Side-chain substitutions in a minibinder for NADH-quinone oxidoreductase subunit C

The target was NADH-quinone oxidoreductase subunit C from Bacteroidota.

Target sequence: MDNIQLTEFIKSIGKDIEIKEGRQYLEVTILPQNLIPLARQLRERDEAQFDYLFCLTGVDYGQDLGVIYHLRSTVHNHAIVLKTRTSDREQPQLPSVVELWKTADFHEREVYDLLGIRFSGHPDMRRLFLDNSWGYPLRKDYVDDINIVTK

Starting binder sequence: GIHVESHADSDKVEQVVDWALYDIRERRPRRPATKPRPYPVLLRDSNGDRYLVFVFVDDRGDKTIRVVEVN

Co-folded model of the target and the binder:
């Protein structure tokens, strides 16, 4: 599908979706509670067949924390960017996509490790690189007198 | 050898890598007795740009360095 067809398709299967055309990919923003129902249809519907998650990135937007997913179909050779975010900076939680794309396992742990976002349904949610002496250093408001080196 | 993984500008990455390796040598971090974890360093330059650097060291002493720019 091209971006016009993808826009029409995604609007037909999702709820409360924001869609815009990005520089390379159609960008789809969805609320966390609607993420898994949409993602499952994106993977499983014959028109979509997004079978390849090729990037999973955590982001601190200042007030919100979020995740950006890059999805591709190896059958249709179309791609989209899927985004979701939460305003809860104290106990940030997003649904895990590991049941849909197994490659998300370590990427979600990395996002937890560096940004503190927990992924509900993840089989082994624990830090990946940092020990417990660290907070979440990719957060914009991170302060640490012990681990930060200033030049 | 040293292998560097980064999405940041290559000139800046090279400076950040040198800076992180110098800091690790001066601070003498404790190393786990179990499977190696990377040594993490969070650096802030004079412009206020921040870099999270992970230094992985294998059994032969070869280093893999991952640089993440923090906005």
């Amino acid at each position: 599908m091209d971006n016009i067809q993808l826009t029409e398709f995604i609007k037909s299967i999702g709820k409360d979706i924001e869609i815009k055309e990005g520089r390379q990919y159609l960008e789809v923003t969805i609320l966390p509670q609607n993420l898994i129902p949409l993602a499952r249809q994106l993977r499983e519907r014959d028109e979509a067949q997004f079978d390849y998650l090729f990037c999973l990135t955590g982001v601190d937007y200042g007030q919100d924390l979020g995740v950006i997913y890059h999805l591709r179909s190896t059958v249709h050779n179309h791609a989209i960017v899927l985004k979701t975010r939460t305003s809860d900076r104290e106990q940030p939680q997003l649904p895990s996509v590991v049941e849909l794309w197994k490659t998300a396992d370590f990427h979600e742990r990395e996002v937890y490790d560096l940004l503190g976002i927990r992924f509900s349904g993840h089989p082994d949610m624990r830090r990946l690189f940092l020990d417990n002496s660290w907070g979440y250093p990719l957060r914009k408001d991170y302060v640490d007198d012990i681990n930060i080196v200033t030049k | 050898g040293i292998h560097v993984e980064s999405h940041a500008d290559s000139d800046k990455v090279e400076q950040v890598v040198d800076w992180a390796l110098y800091d690790i040598r001066e601070r003498r971090p404790r190393r786990p007795a179990t499977k190696p974890r990377p040594y993490p360093v969070l650096l802030r330059d004079s412009n206020g740009d921040r870099y999270l650097v992970f230094v992985f060291v294998d059994d032969r002493g070869d280093k893999t360095i991952r640089v993440v720019e923090v906005n």

All structures and outcomes here were predicted rather than measured, and real binding may differ.

The first design changed binder Arg37 to Phe, Leu42 to Trp and Phe54 to Tyr. Arg37 had hydrogen-bonded to the backbone of target Leu130. Leu42 had rested against target Trp134, Tyr142 and Ile148, and Phe54 against target Leu114, Phe129 and Leu130. The modelled interaction got far weaker, with no reliable placement of the binder. Larger side chains may have crowded these hydrophobic patches.

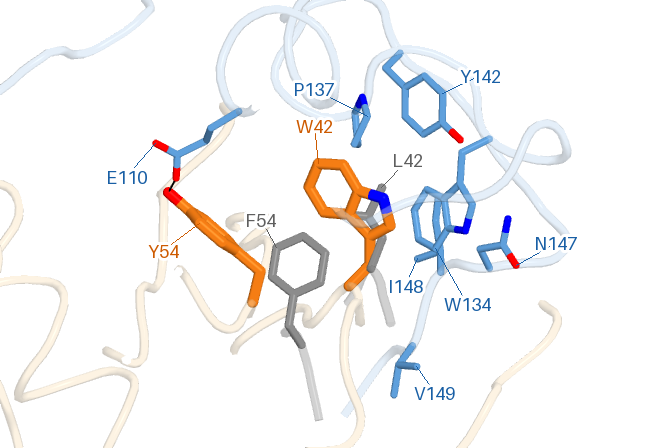
Leu42 to Trp and Phe54 to Tyr, with old side chains in gray, new ones in orange and target residues, including Trp134 and Tyr142, in blue. Only one of the repeated predictions is pictured each time, with dashes for its possible hydrogen bonds; the description keeps to bonds found in a majority of the models.

Back on the starting binder, loop residue Arg37, the partner of target Leu130, became Lys. The score was essentially unchanged, and Arg stayed. Lysine lost the hydrogen bond and only grazed target Leu128 and Phe129, suggesting that the bond mattered little.

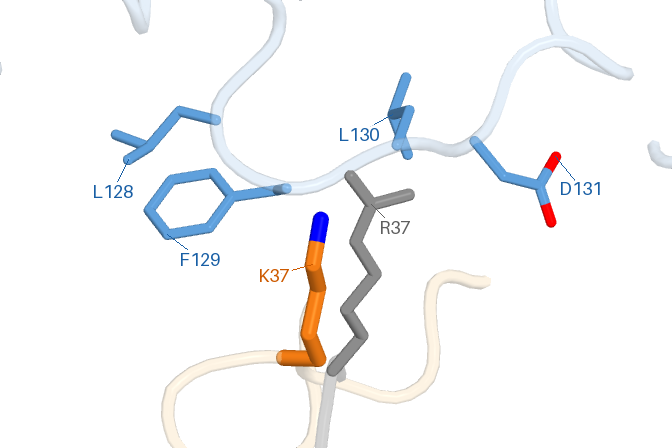
Arg37 to Lys beside target Leu128, Phe129 and Leu130.

Next came Arg44 to Glu in the binder's second strand, where the backbone paired with target Val149 and Lys151. This was predicted to stabilize the complex and became the best design so far. Only the Val149 pairing appeared in this model, so the contacts did not explain the gain.

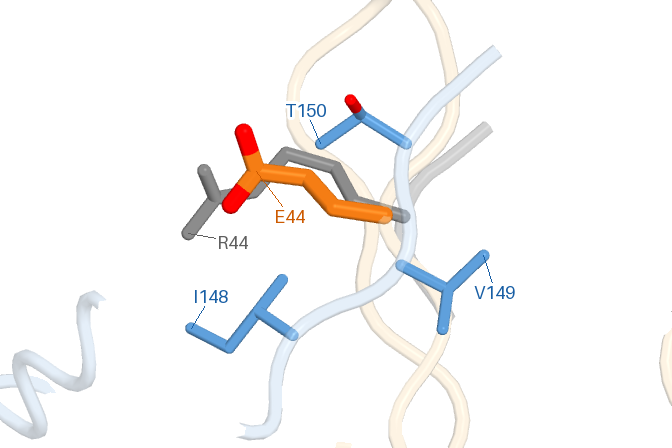
Arg44 to Glu beside target Ile148, Val149 and Thr150.

With Glu44 in place, binder Asp23 went to Ile, Arg50 to Pro and Phe54 to Arg. They had touched, respectively, target Val149, the Tyr142 backbone and the patch around Phe129. The design was far inferior by the score and had no trustworthy pose. Proline in a strand and a charge in a hydrophobic patch were both plausible causes.

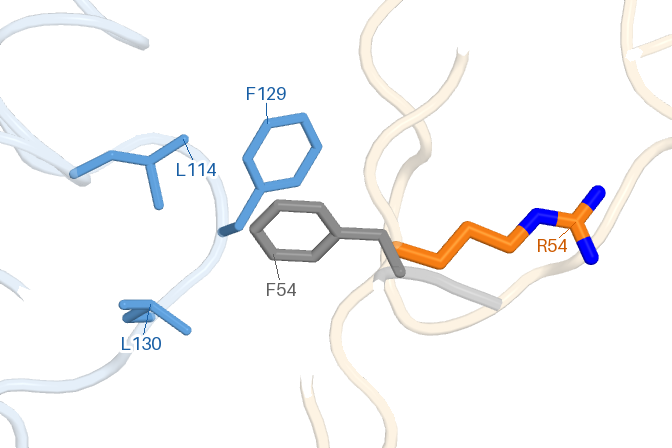
Phe54 to Arg beside target Leu114, Phe129 and Leu130.

Another design combined Asp23 to Met, Phe56 to Met and Val68 to Lys, at binder positions touching target Val149, Phe129 and Leu138, respectively. It was predicted to destabilize the complex greatly, leaving the binding geometry uncertain. Lysine may have suited the nonpolar Leu138 poorly, though its effect was not isolated.

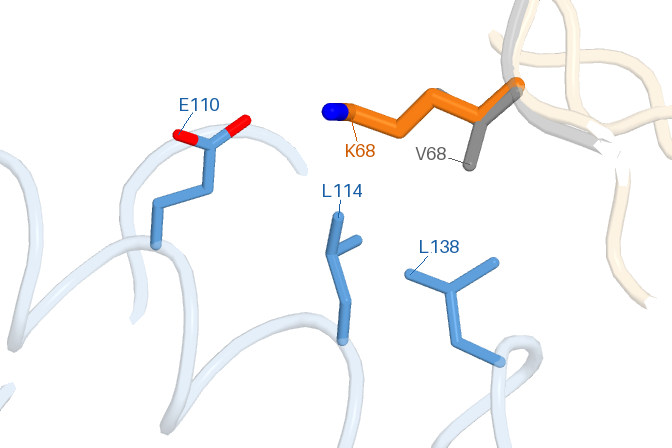
Val68 to Lys beside target Glu110, Leu114 and Leu138.

Binder Leu42, nestled among target Trp134, Tyr142 and Ile148, was then changed to Thr alone. The modelled interaction became much weaker, and no dependable arrangement emerged. Threonine was probably too short and polar for this hydrophobic site.

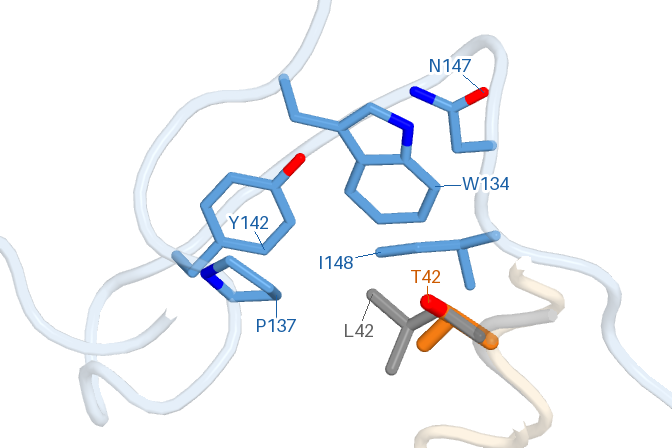
Leu42 to Thr beside target Trp134, Tyr142 and Ile148.

In the binder's third strand, Phe54 to Trp enlarged the ring facing target Leu114, Phe129 and Leu130. By the score this was far inferior, and the binder could not be placed with confidence. The site seemed to have little room beyond a phenyl ring.

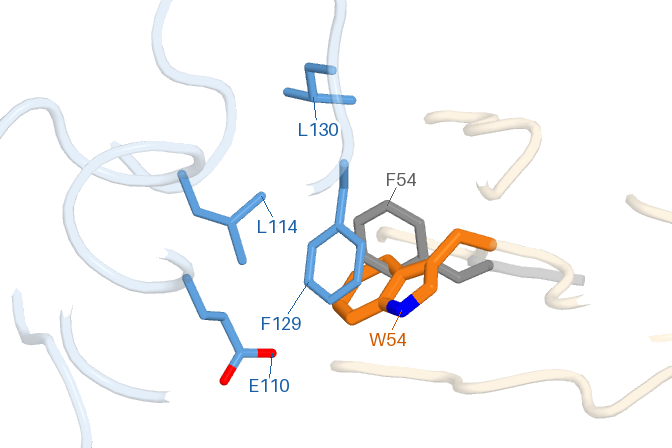
Phe54 to Trp beside target Leu114, Phe129 and Leu130.

Pro36 to Thr and Leu43 to Ile came together. The binder's proline had brushed target Phe129 and Leu128, while its leucine lay against target Val149. The modelled interaction got stronger, making this the best design so far. Thr36 still brushed Phe129 and Ile43 still met Val149. Binder Ser46 gained a backbone hydrogen bond with target Lys151, while binder Trp19 lost target Thr150. Isoleucine favors strands and may have steadied the pairing, but either substitution could have been responsible.

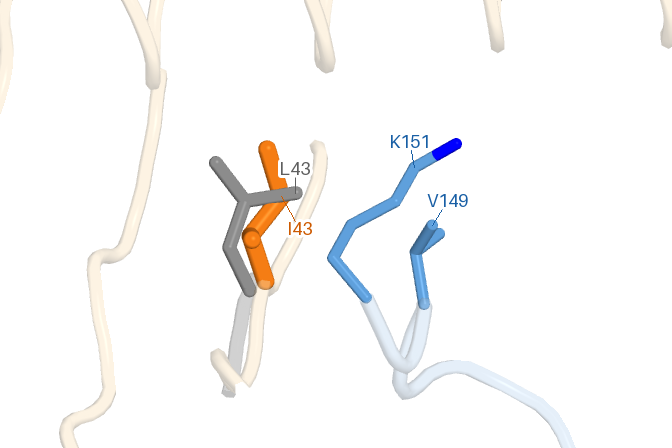
Leu43 to Ile beside target Val149 and Lys151.

On that background, binder Pro38 became Tyr, Pro40 became Val and Phe56 became Val. Pro38 and Phe56 had both contacted target Phe129, and Pro40 had touched target Leu130 and Trp134. A large destabilization was predicted. Tyr38 and Val40 kept those partners, but Val56 made no lasting contact and binder Phe54 lost Leu130. Thinner packing around Phe129 was a likely cost.

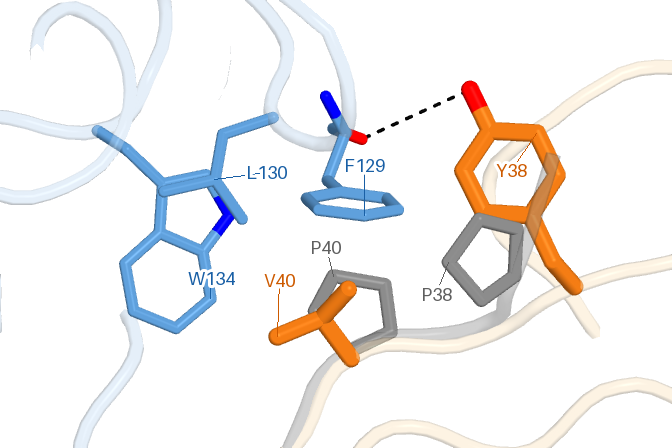
Pro40 to Val and Pro38 to Tyr beside target Phe129, Leu130 and Trp134.

The next design changed binder Pro40 to Ser, Ile43 back to Leu and Val70 to Ile. Their target partners had been Leu130 and Trp134 for the proline, Val149 for the isoleucine and Leu138 for the valine. It was inferior by the score. Leu43 and Ile70 held their contacts, but Ser40 lost Leu130. The bond from binder Ser46 to target Lys151 also vanished, and these losses perhaps outweighed new packing of binder Trp19 against target Val149 and Thr150.

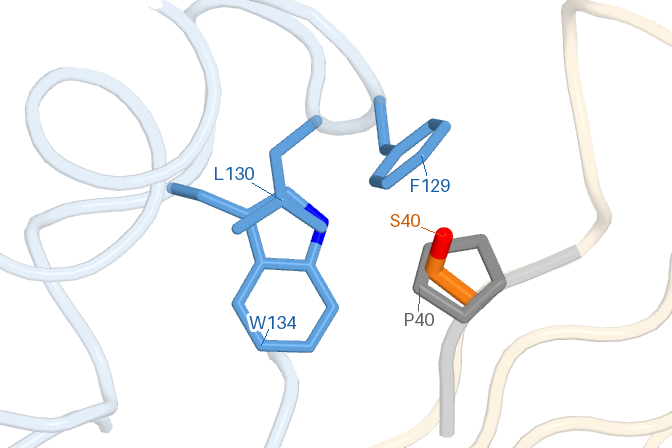
Pro40 to Ser beside target Phe129, Leu130 and Trp134.

Arg31 to Gly, Leu52 to Val and Val70 to Leu followed. Binder Arg31 had no regular partner, Leu52 sat against target Leu114, Trp134 and Pro137, and Val70 against target Leu138. The modelled interaction weakened sharply, with no credible pose. Shortening Leu52 may have left a gap, although the other substitutions could have contributed.

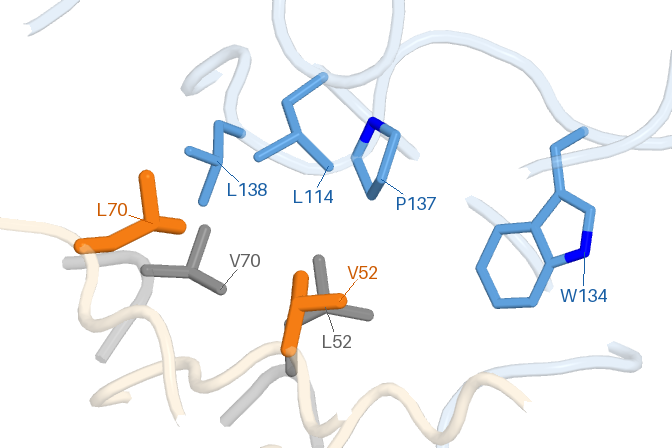
Leu52 to Val and Val70 to Leu beside target Leu114, Trp134, Pro137 and Leu138.

In the binder's helix, Trp19 to Lys and Asp23 to Val altered residues touching target Lys151 and Val149, respectively. The pair was predicted to destabilize the complex. Val23 kept its contact, but Lys19 only skimmed target Thr150 and Lys151, and binder Ser46 lost its backbone bond. Replacing a broad ring with a positive charge beside a lysine was probably unfavorable.

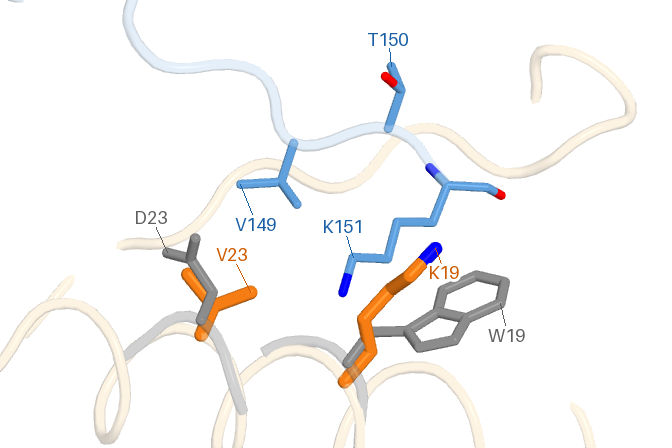
Trp19 to Lys and Asp23 to Val beside target Val149, Thr150 and Lys151.

Binder Tyr22 then went to Glu, Phe54 to Leu and Val68 to Tyr. Tyr22 had made no consistent contact, Phe54 had covered target Leu114, Phe129 and Leu130, and Val68 had met target Leu138. The result was superior by the score and became the best design so far.

Glu22 formed a salt bridge with target Lys151. Tyr68 hydrogen-bonded to target Glu110 and lay against it, Leu114 and Leu138, while the backbone of binder Asn71 bonded to target Lys140. Leu54 retained only Phe129, and binder Leu52 lost target Trp134. The new contacts may have outweighed the lost packing, but no single substitution could be credited.

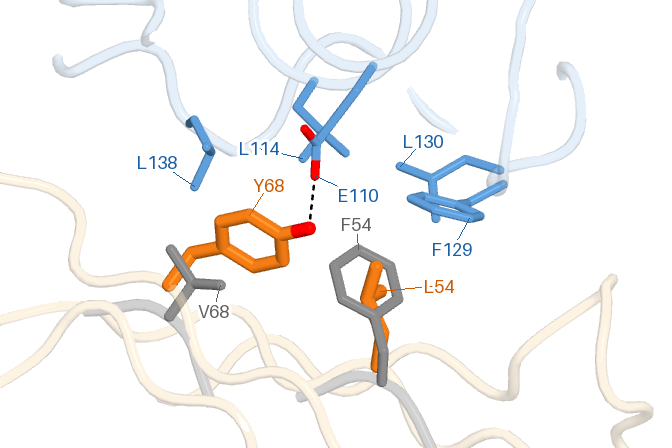
Val68 to Tyr and Phe54 to Leu beside target Glu110, Leu114, Phe129 and Leu138.

From there, binder Val70, which now touched target Leu138 and Lys140, was changed to Ala. Predicted stability stayed about level, and Val was retained. Alanine still reached Leu138, so the packing against Lys140 appeared dispensable.

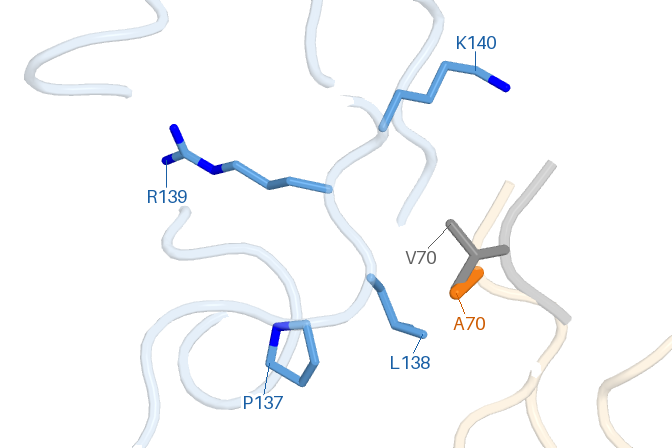
Val70 to Ala beside target Leu138 and Lys140.

Another design changed binder Asp23 to Leu, Pro38 to Met and Glu44 to Leu. The first two had touched target Val149 and Phe129, respectively, and Glu44 had paired through its backbone with target Val149 and Lys151. The modelled interaction got weaker. Those contacts all survived and others appeared, including Leu23 with Lys151, although binder Val41 lost Val149. The contacts offered no clear explanation.

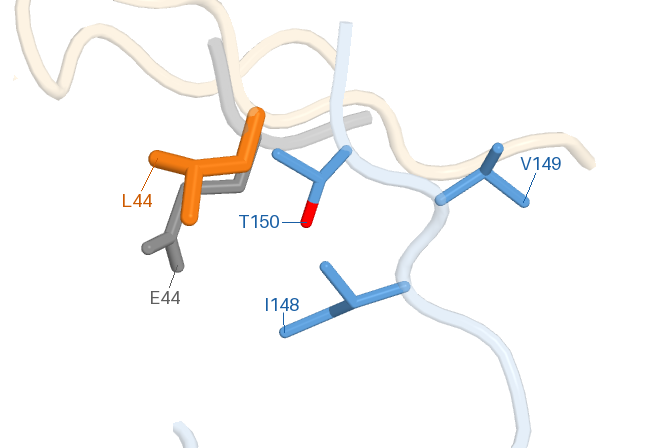
Glu44 to Leu beside target Ile148, Val149 and Thr150.

Arg27 to Glu, Leu42 to Val and Arg66 to Lys were tried together. Binder Arg27 had grazed target Ile146 and Val149, Leu42 had occupied the site by target Tyr142, and Arg66 had formed a salt bridge with target Glu110. The design was inferior by the score. Glu27 made no stable contact, Val42 kept target Trp134 and Ile148 but lost Tyr142, and Lys66 traded the salt bridge for contact with target Phe129. Shorter reach at positions 42 and 66 was a plausible cause.

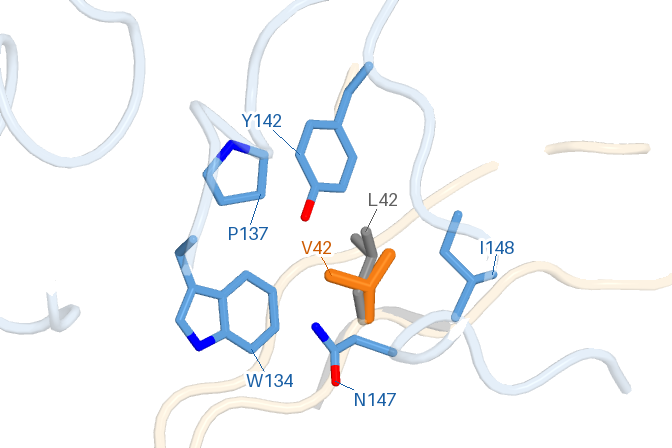
Leu42 to Val beside target Trp134, Tyr142 and Ile148.

Binder Tyr68, which bonded to target Glu110 and touched target Leu114 and Leu138, was changed to Leu. The modelled interaction was about as strong as before, and Tyr stayed. Leu68 met only Leu138 and binder Asn71 lost its bond, while binder Ile43 regained target Val149. The tyrosine's hydrogen bond therefore seemed inessential.

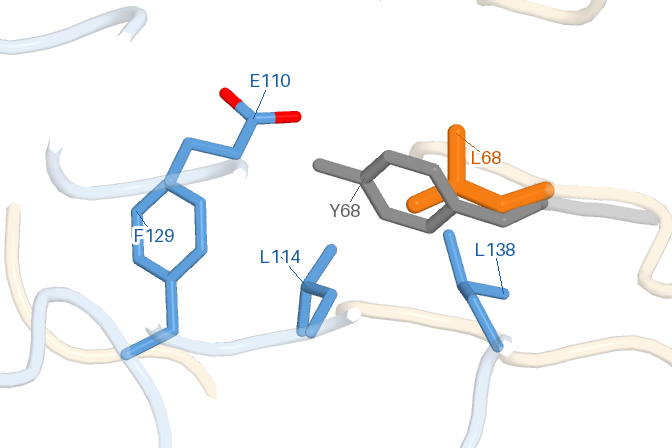
Tyr68 to Leu beside target Glu110, Leu114 and Leu138.

The best design overall carried Tyr22 to Glu, Pro36 to Thr, Leu43 to Ile, Arg44 to Glu, Phe54 to Leu and Val68 to Tyr. It was far superior to the start by the score, with a confidently predicted interface.

Final binder sequence: GIHVESHADSDKVEQVVDWALEDIRERRPRRPATKTRPYPVLIEDSNGDRYLVLVFVDDRGDKTIRVYEVN

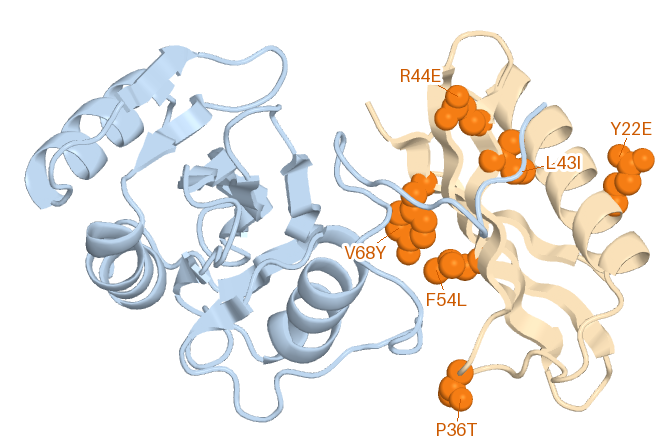
The final complex, with the target in pale blue, the binder in pale orange and side chains that differ from the start as orange spheres.

The predictions favored a binder whose backbone, at positions 42, 44 and 46, paired with target Val149 and Lys151, with Glu preferred over Arg at 44. Hydrophobic side chains of the appropriate size carried much of the remaining interface: Leu42 against target Trp134, Tyr142 and Ile148, Leu52 against target Leu114 and Pro137, and Pro38, Pro40, Leu54 and Phe56 around target Phe129 and Leu130. On the less certain evidence of combined substitutions, they also favored binder Ile43, binder Trp19 and Glu22 beside target Lys151, and binder Arg66 opposite target Glu110. Binder positions 37, 68 and 70 tolerated some change.

The clearest things to avoid were a small polar residue at 42 and a ring as large as tryptophan at 54. Designs that shortened 52 or 56, or put a positive charge at 54 or 68, also fared poorly in the predictions, though always alongside other substitutions.